Target, a MoaD/ThiS family protein from Desulfofustis sp.: MNVDVTLFPPLRENRFSKSAVTLADSATVQSLLDKLMIDREQVESIYVNGREASFDQRLHAGDRITFLPFIGGG

Starting binder, a 120-residue nanobody: QVQLQESGGGLVQAGGSLRLSCAASGSISNILEVGWYRQAPGKQRELVAAIFKGGSTYYANSVKGRFTISRDNAANTVYLQMNSLKPEDTAVYYCNVKRLLSDGPIPDYWGQGTQVTVSS

The two are predicted to dock like this:
């Protein structure tokens, strides 16, 4: 199945800003992160179809996923 | 519709400071990212600084410690304080807003840009 992914810096460095990503039909948000080689600790918030989501949320074809980066305290 | 208007650009000597402003108007709800981008001649537009939903800030490595992004929610305005300016900071600076919508792709809104020129 294909999902549409939007990334922001620093997550998009050496990756992409927007792209379709092919996943197995039973994939979750965590499966997507694993494929992109993004650690969950780098992610502050997950949005699927405009709604906040969890790492365990199951994905479906045509879903729109956005990750907001965790930048860390300063 | 969201309209963005930048101001505060100009000519400044190296080591100087400028403060850019971006006033936003229109239907501004559910903001995913507010950012400052820049584009030098012959280069791709690059993100300089951003405020994400939830308040986290990002800075490009080339500007860390010199630039500060801030937001005035009551005025729907975003600022970029640029200190210790270098000639390599010369570019057109664009304000950008990305909104989070439940029923479509993430819309991008851009200002017209403001020129910053840093002389040696």
């Amino acid at each position: 199945m294909n999902v549409d992914v939007t990334l922001f810096p620093p997550l998009r460095e050496n990756r992409f800003s927007k792209s379709a990503v092919t996943l197995a039909d039973s994939a979750t948000v965590q499966s997507l992160l694993d494929k992109l080689m993004i650690d969950r600790e780098q992610v502050e918030s997950i949005y699927v179809n405009g709604r906040e989501a969890s790492f365990d949320q199951r994905l479906h074809a045509g879903d729109r996923i956005t990750f907001l980066p965790f930048i860390g305290g300063g | 519709q969201v309209q963005l208007q930048e101001s505060g650009g100009g000519l400044v000597q190296a080591g100087g400071s400028l403060r850019l402003s971006c006033a936003a108007s229109g239907s501004i709800s559910n903001i995913l990212e507010v950012g400052w981008y820049r584009q030098a001649p012959g280069k791709q537009r690059e993100l300089v600084a951003a405020i994400f939903k939830g308040g986290s800030t990002y800075y490009a490595n080339s500007v860390k410690g010199r630039f500060t992004i801030s937001r005035d929610n009551a005025a729907n305005t975003v600022y970029l304080q640029m200190n210790s300016l270098k000639p390599e900071d010369t570019a057109v600076y664009y304000c950008n807003v990305k909104r989070l919508l439940s029923d479509g792709p993430i819309p991008d809104y851009w200002g017209q840009g403001t020129q910053v020129t840093v002389s040696s």

The site on the target comprised strand residues T6, K18, E44, Y47, R64, T66, L68 and P69, helical residues P10 and R12, and loop residues F8, P9, E13, N49, G50 and I71. Numbering is sequential along each chain and follows no antibody scheme. All structures and binding outcomes were computed, and none was measured in an assay.

Each variant was made from the best design so far, the incumbent, and compared with it. The first incumbent was the starting nanobody, which could not be placed reliably on the target.

## Variant 1: P105G

With P105G, the binder was predicted to bind the target far more avidly. A defined complex emerged, in which G105, in the CDR3 loop, only grazed target R64. So slight a contact suggested that the benefit came from removing proline, whose ring restricts the backbone and may have kept the loop from fitting the site. P105G was carried forward.

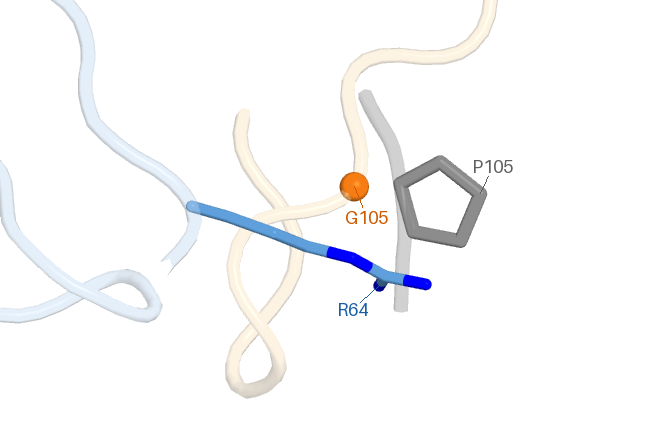
P105G beside target R64, with old side chains gray, new ones orange and target residues blue in all close-ups. Only one of the repeated predictions is pictured each time, with dashes for its possible hydrogen bonds; the text follows the consensus of the predictions, so the two can differ.

## Variant 2: L101G+I106L

Relative to the incumbent, L101G+I106L did not appreciably alter the predicted association. In CDR3, position 101 brushed target G50 with or without a side chain, and L106 rested on target T6, F8 and T66 as its isomer had. Binder S56 gained hydrogen bonds to target E44 and the backbone of target I71, while binder L32 lost its packing on target F8. These shifts may have offset one another, and the pair was not adopted.

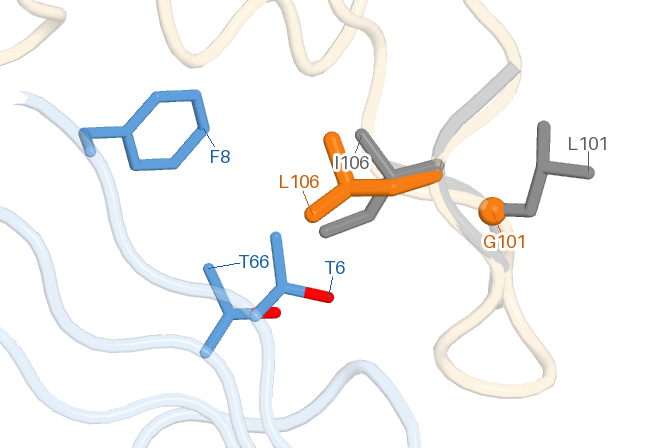
L101G+I106L, shown with target T6, F8 and T66.

## Variant 3: K53G

K53G gave a worse predicted binder. In CDR2, K53 had lightly touched target Y47 and L68, and glycine kept only the latter contact. Binder S56 gained the same two hydrogen bonds, but packing was lost between binder Y58 and target P10 and between binder I106 and target F8. A more flexible CDR2 may have shifted how the nanobody sat. K53 was retained.

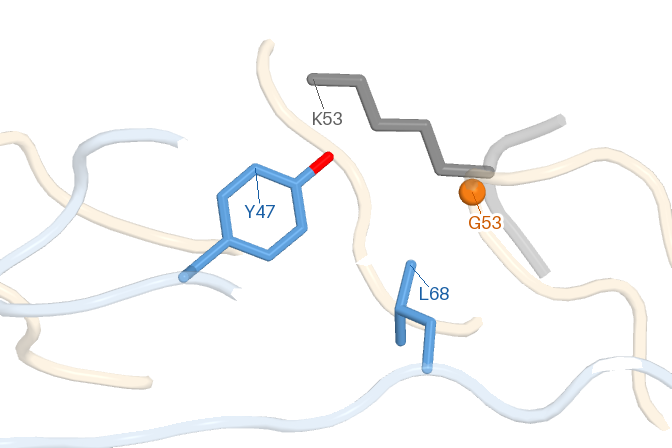
K53G near target Y47 and L68.

## Variant 4: L100F

In the L100F variant, modelled recognition of the target was far poorer than in the incumbent. L100 in CDR3 had lain against target Y47 and G50, whereas the variant had no dependable binding orientation. Although both side chains are hydrophobic, the larger, rigid ring probably did not fit the space that leucine filled. L100 stayed.

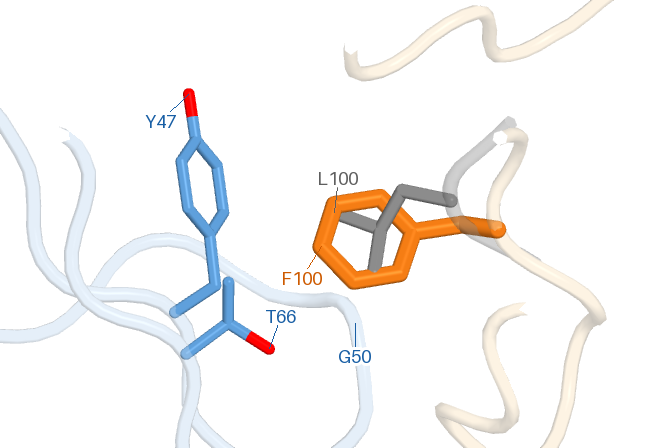
L100F with target Y47, G50 and T66.

## Variant 5: L101Q+G105L

Under L101Q+G105L, computed binding was better. Q101 skimmed target G50 as leucine had, while L105 packed against target R64, which glycine had scarcely reached. Binder S56 gained a hydrogen bond to target E44, and binder D103 lost its salt bridge to target R64. Leucine can lie along the aliphatic stem of arginine, a plausible source of the gain, but neither change was tested alone. Both entered the incumbent.

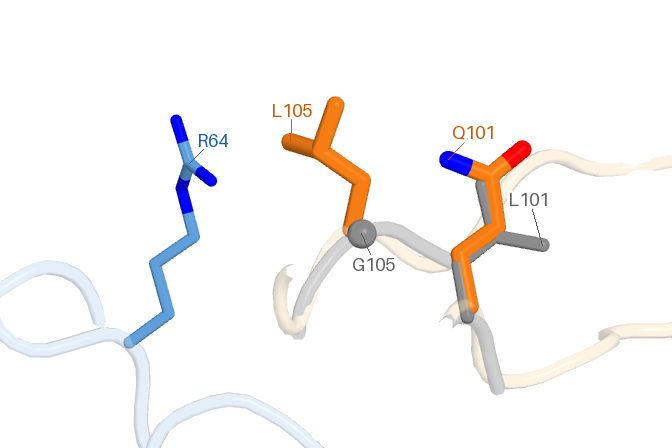
L101Q+G105L, shown with target R64.

## Variant 6: I106Y

The next change was I106Y, and predicted affinity worsened sharply. Tyrosine sat on target T6 and T66 just as isoleucine had, but binder E33 lost its packing on target F8. The bulkier ring may have displaced neighbouring parts of the interface, although the contacts accounted poorly for so large a decline. I106 was kept.

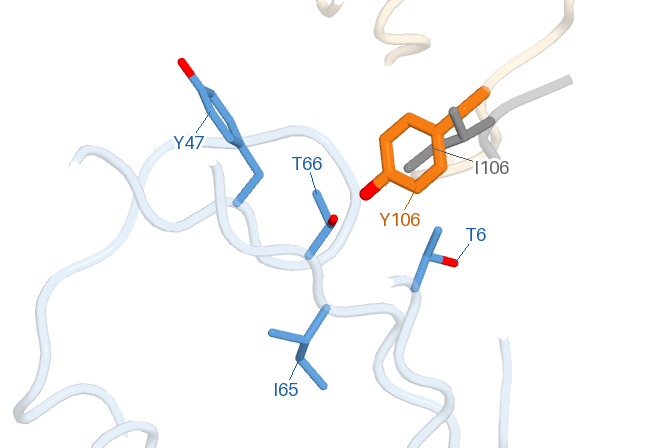
I106Y among target T6, Y47, I65 and T66.

## Variant 7: D103L

With D103L, the binder was expected to bind less avidly. This CDR3 position kept its backbone hydrogen bond to target R64, so the contacts did not explain the result. Even without a salt bridge, a negative charge may have suited the surroundings of that arginine better than a hydrophobic group did. The change was discarded.

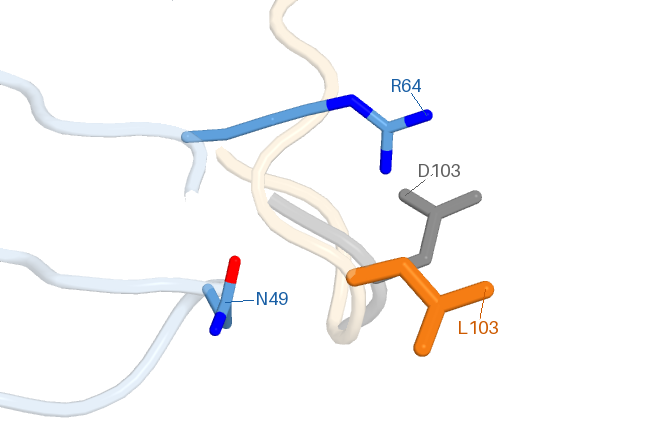
D103L beside target N49 and R64.

## Variant 8: S102T

Relative to the incumbent, S102T left the modelled association about the same. Serine and threonine each made only glancing contact with target N49 and G50, suggesting that an extra methyl group at this edge of CDR3 had little to engage or obstruct. The incumbent kept S102.

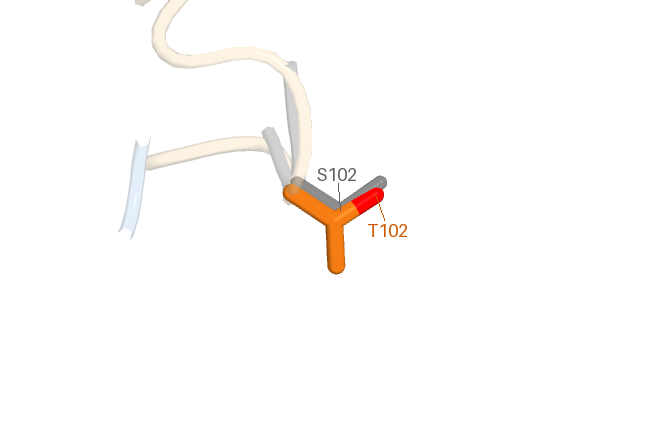
S102T, with no target residue near enough to be drawn.

## Variant 9: L100V+G104R

L100V+G104R produced a far worse predicted binder. L100 had packed against target Y47 and G50, and G104 had skirted target N49, G50 and R64, but the variant yielded no reliable complex. Valine may have been too short to preserve the packing, or the new arginine may have brought bulk and like charge too near target R64. The effects could not be separated, and neither change was kept.

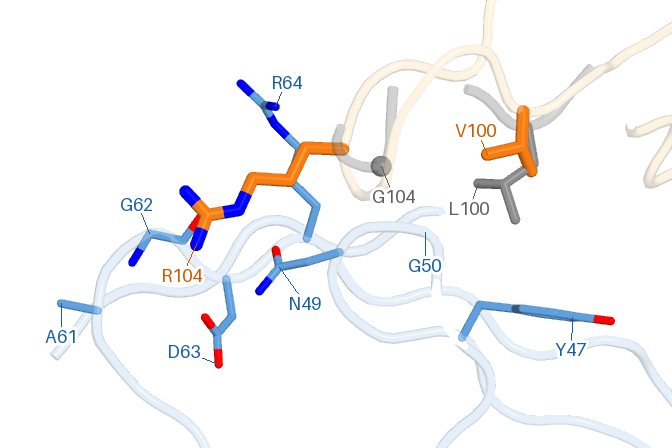
L100V+G104R superimposed on the incumbent's pose, near target Y47, N49, G50 and R64.

## Variant 10: K98N

In the K98N variant, predicted recognition improved over the incumbent. K98 in CDR3 had packed on target F8 while holding its positive charge close to target R12. Neutral asparagine preserved the packing without that pairing of like charges, and binder I106 gained a backbone hydrogen bond to target K18. Relief of repulsion was a likely explanation, perhaps aided by the new bond. K98N was carried forward.

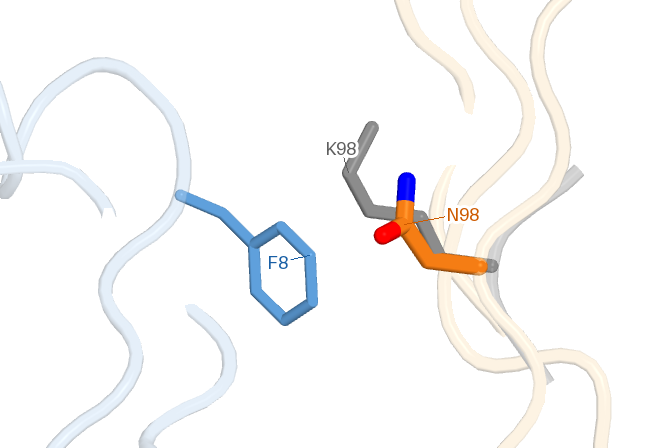
K98N against target F8.

## Variant 11: F52V+L105G

Under F52V+L105G, modelled binding was far worse. The ring of F52 in CDR2 had spanned target F8, P69 and I71, of which valine reached only P69. Restoring glycine at binder position 105 also reduced the packing on target R64 to a faint touch. Both changes removed hydrophobic contact and either could have contributed. The incumbent stood.

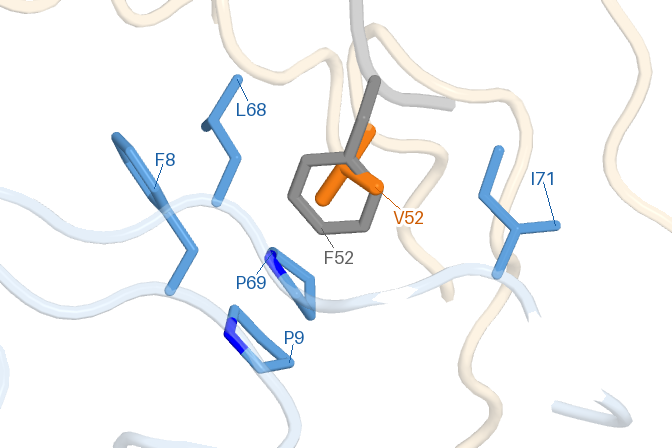
F52V with target F8, P9, L68, P69 and I71.

## Variant 12: S56Y+T57Q

S56Y+T57Q followed, and computed affinity fell steeply. In CDR2, S56 had hydrogen-bonded to target E44 and rested on target I71, which binder T57 only brushed. The variant could not be positioned with confidence. Tyrosine may have been too large for the place serine occupied, though a contribution from Q57 could not be excluded. Both changes were dropped.

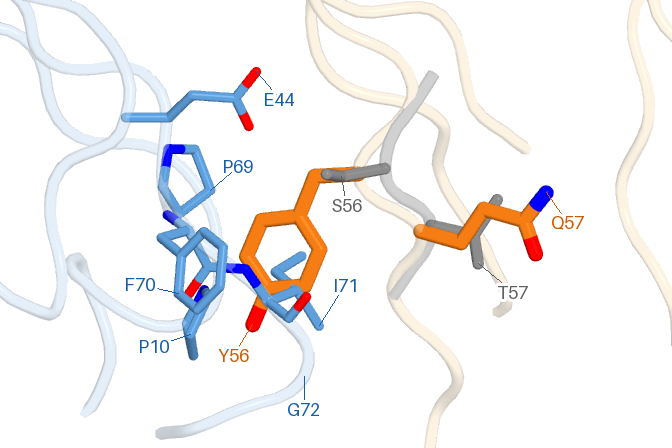
S56Y+T57Q laid onto the incumbent's pose, near target P10, E44, P69 and I71.

## Variant 13: E33A+N98M

With E33A+N98M, the binder was predicted to bind far less avidly. Position 33 in CDR1 and position 98 in CDR3 both packed on target F8 before and after, leaving the decline unexplained by contacts. Two polar side chains had become nonpolar, which might have disturbed the loops, but neither change could be singled out. E33 and N98 remained.

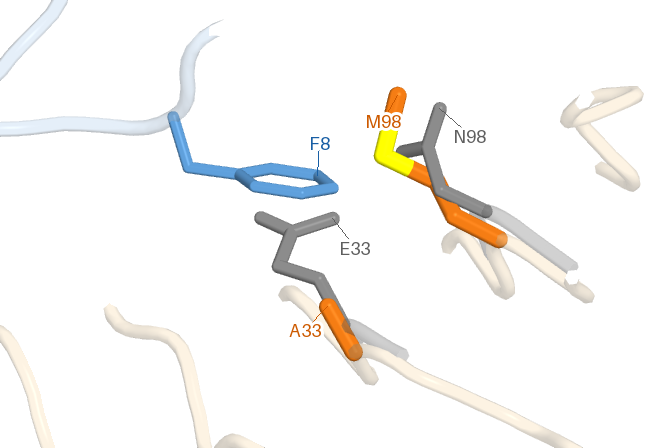
E33A+N98M around target F8.

## Variant 14: G104Q

Relative to the incumbent, G104Q greatly weakened the predicted association. G104 had lain at the fringe of target N49, G50 and R64, and with glutamine no trustworthy binding mode was found. As the earlier variant containing G104R had fared similarly, CDR3 probably needed either the small size of glycine here or the backbone angles it permits. G104 was retained.

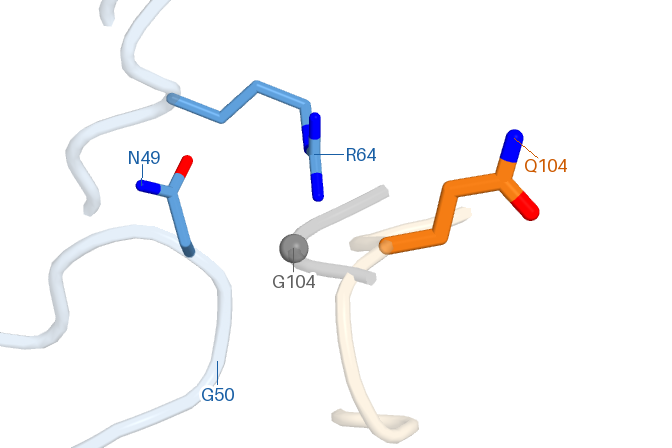
G104Q beside target N49, G50 and R64.

## Variant 15: T57F

T57F made a worse binder in the model. Threonine had made marginal contact with target I71, whereas phenylalanine packed on G74, the target's last residue. A glycine-rich tail is likely to be mobile and may have offered too little surface to bury an aromatic ring. The change was not adopted.

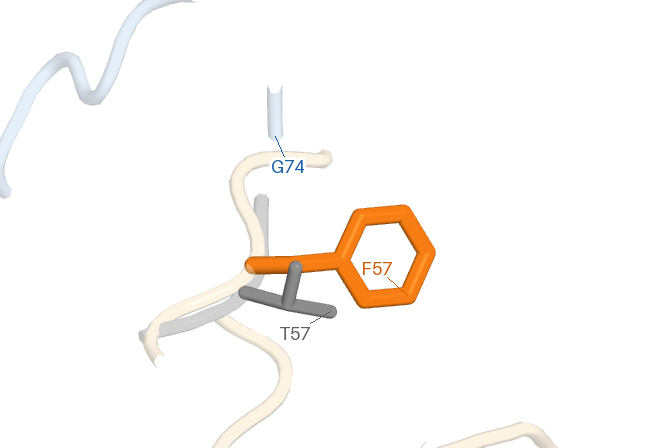
T57F next to target G74.

## Variant 16: S56D+D103R

In the S56D+D103R variant, computed recognition was far poorer than in the incumbent. S56 had hydrogen-bonded to target E44 and packed on target I71, and D103 had made a backbone hydrogen bond to target R64. The variant had no well-defined placement. Each change put a like charge beside a charged target residue, so repulsion was plausible at either position. Neither was kept.

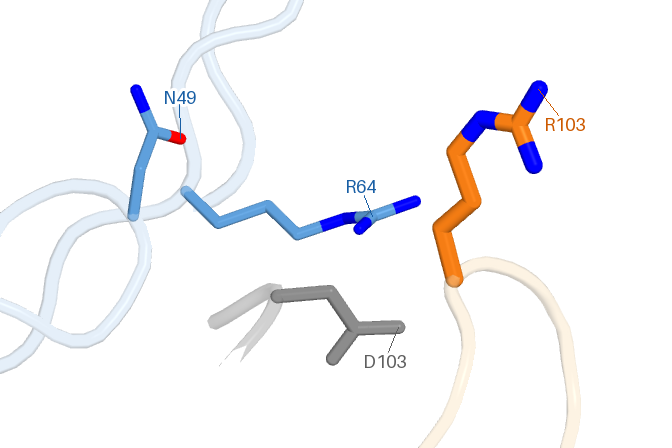
D103R superimposed on the incumbent's pose, with target N49 and R64.

## Variant 17: Y58D

Under Y58D, predicted binding was far worse. Y58 in CDR2 had lain on target P9 and P10 and hydrogen-bonded to target E13, whereas the variant gave no credible complex. Aromatic rings pack well on prolines, and aspartate presumably gave up that surface while bringing a negative charge toward the target glutamate. Y58 stayed.

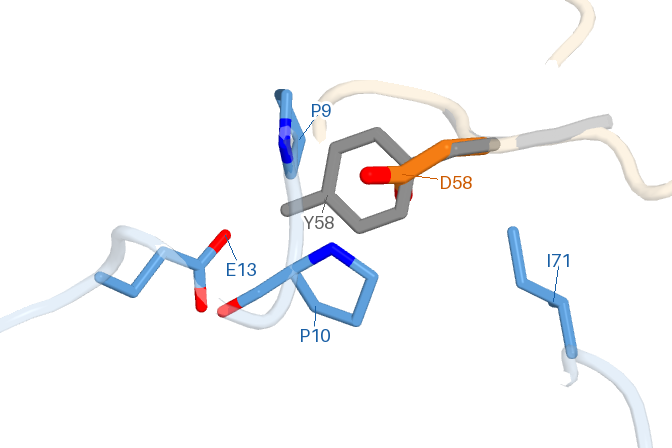
Y58D laid onto the incumbent's pose, with target P9, P10, E13 and I71.

## Variant 18: L32Y

L32Y came next, and expected affinity worsened greatly. L32 in CDR1 had nestled among target F8, Y47 and L68, but with tyrosine the binder's position became uncertain. This hydrophobic cluster probably lacked room for a longer side chain with a polar tip. L32 was retained.

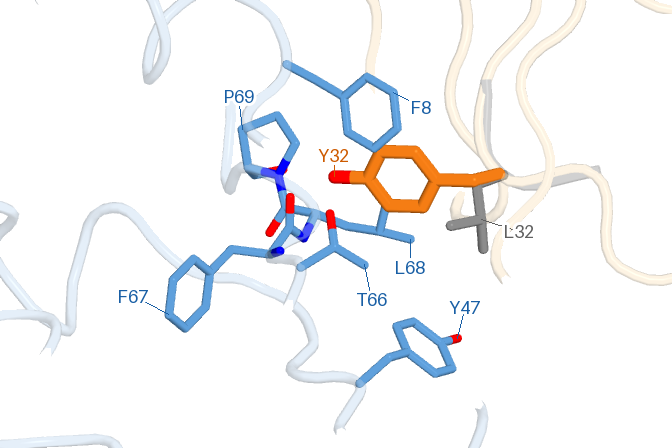
L32Y superimposed on the incumbent's pose, among target F8, Y47, T66 and L68.

## Variant 19: E33L+L105W

With E33L+L105W, the binder was predicted to bind far less avidly. L33 still packed on target F8 and W105 on target R64, and binder I106 even gained packing on target F8, so the contacts did not explain the loss. Both variants that replaced binder E33 fared badly, hinting at a role for the glutamate, but each carried a second change. The incumbent was unchanged.

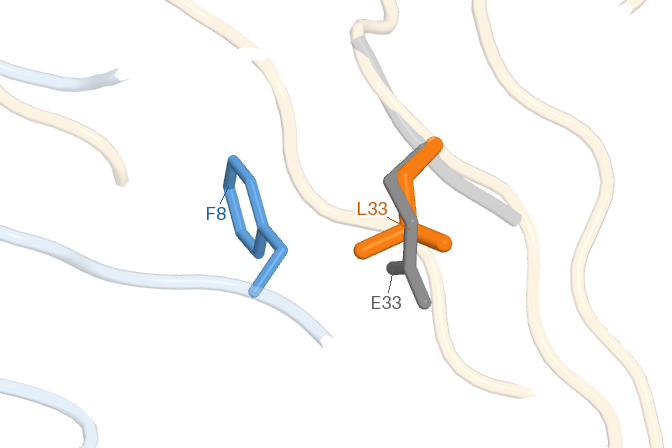
E33L against target F8.

## The resulting design

The best design overall was variant 10: QVQLQESGGGLVQAGGSLRLSCAASGSISNILEVGWYRQAPGKQRELVAAIFKGGSTYYANSVKGRFTISRDNAANTVYLQMNSLKPEDTAVYYCNVNRLQSDGLIPDYWGQGTQVTVSS

It differed from the start by K98N+L101Q+P105L, all in CDR3, with position 105 having passed through glycine. It was predicted to bind far better than the starting nanobody, and its interface was modelled with confidence. Two binder framework residues also took part, Y37 hydrogen-bonding to target R12 and L47 resting on target P9.

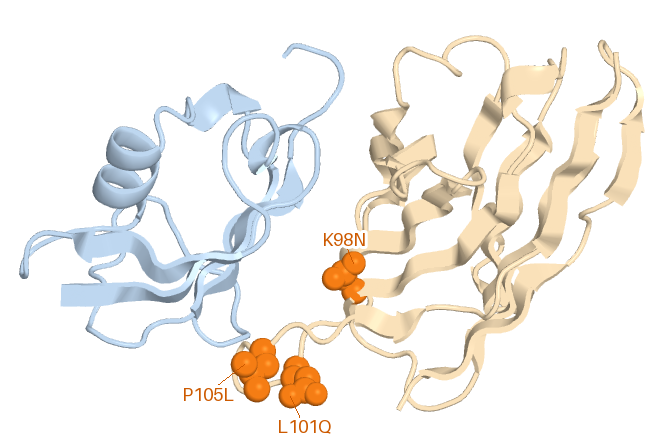
The whole final complex, with the target pale blue, the binder pale orange and the side chains that differ from the start as orange spheres.

## What the predictions favored

The predictions favored closely fitted hydrophobic side chains over the patch formed by target F8, Y47, L68, P69 and I71. Binder L32, F52 and L100 covered it, with polar E33 and N98 also lying against target F8. Size appeared to matter as much as hydrophobicity, since aromatic replacements at binder positions 32 and 100 were strongly disfavored. The same held at binder position 106, over target T6 and T66, where isoleucine served and leucine was tolerated in a paired change.

Around that patch, the preferred binder had tyrosine at 58 to meet target P9, P10 and E13, a small hydrogen-bond donor at 56 for target E44, and neutral asparagine in place of lysine at 98, near target R12. Beside target R64, it had aspartate at 103, glycine at 104 and leucine at 105. Binder positions 101 and 102 made little contact and accepted the changes tried, but light contact did not guarantee tolerance, as binder K53, T57 and G104 showed.

The predictions argued against proline at binder position 105, a long side chain at 104, and rings where branched aliphatic residues already fitted. They also suggested, partly from paired changes, keeping the aromatic residues at binder positions 52 and 58 and avoiding positive charge near target R12 and R64 or negative charge near target E13 and E44.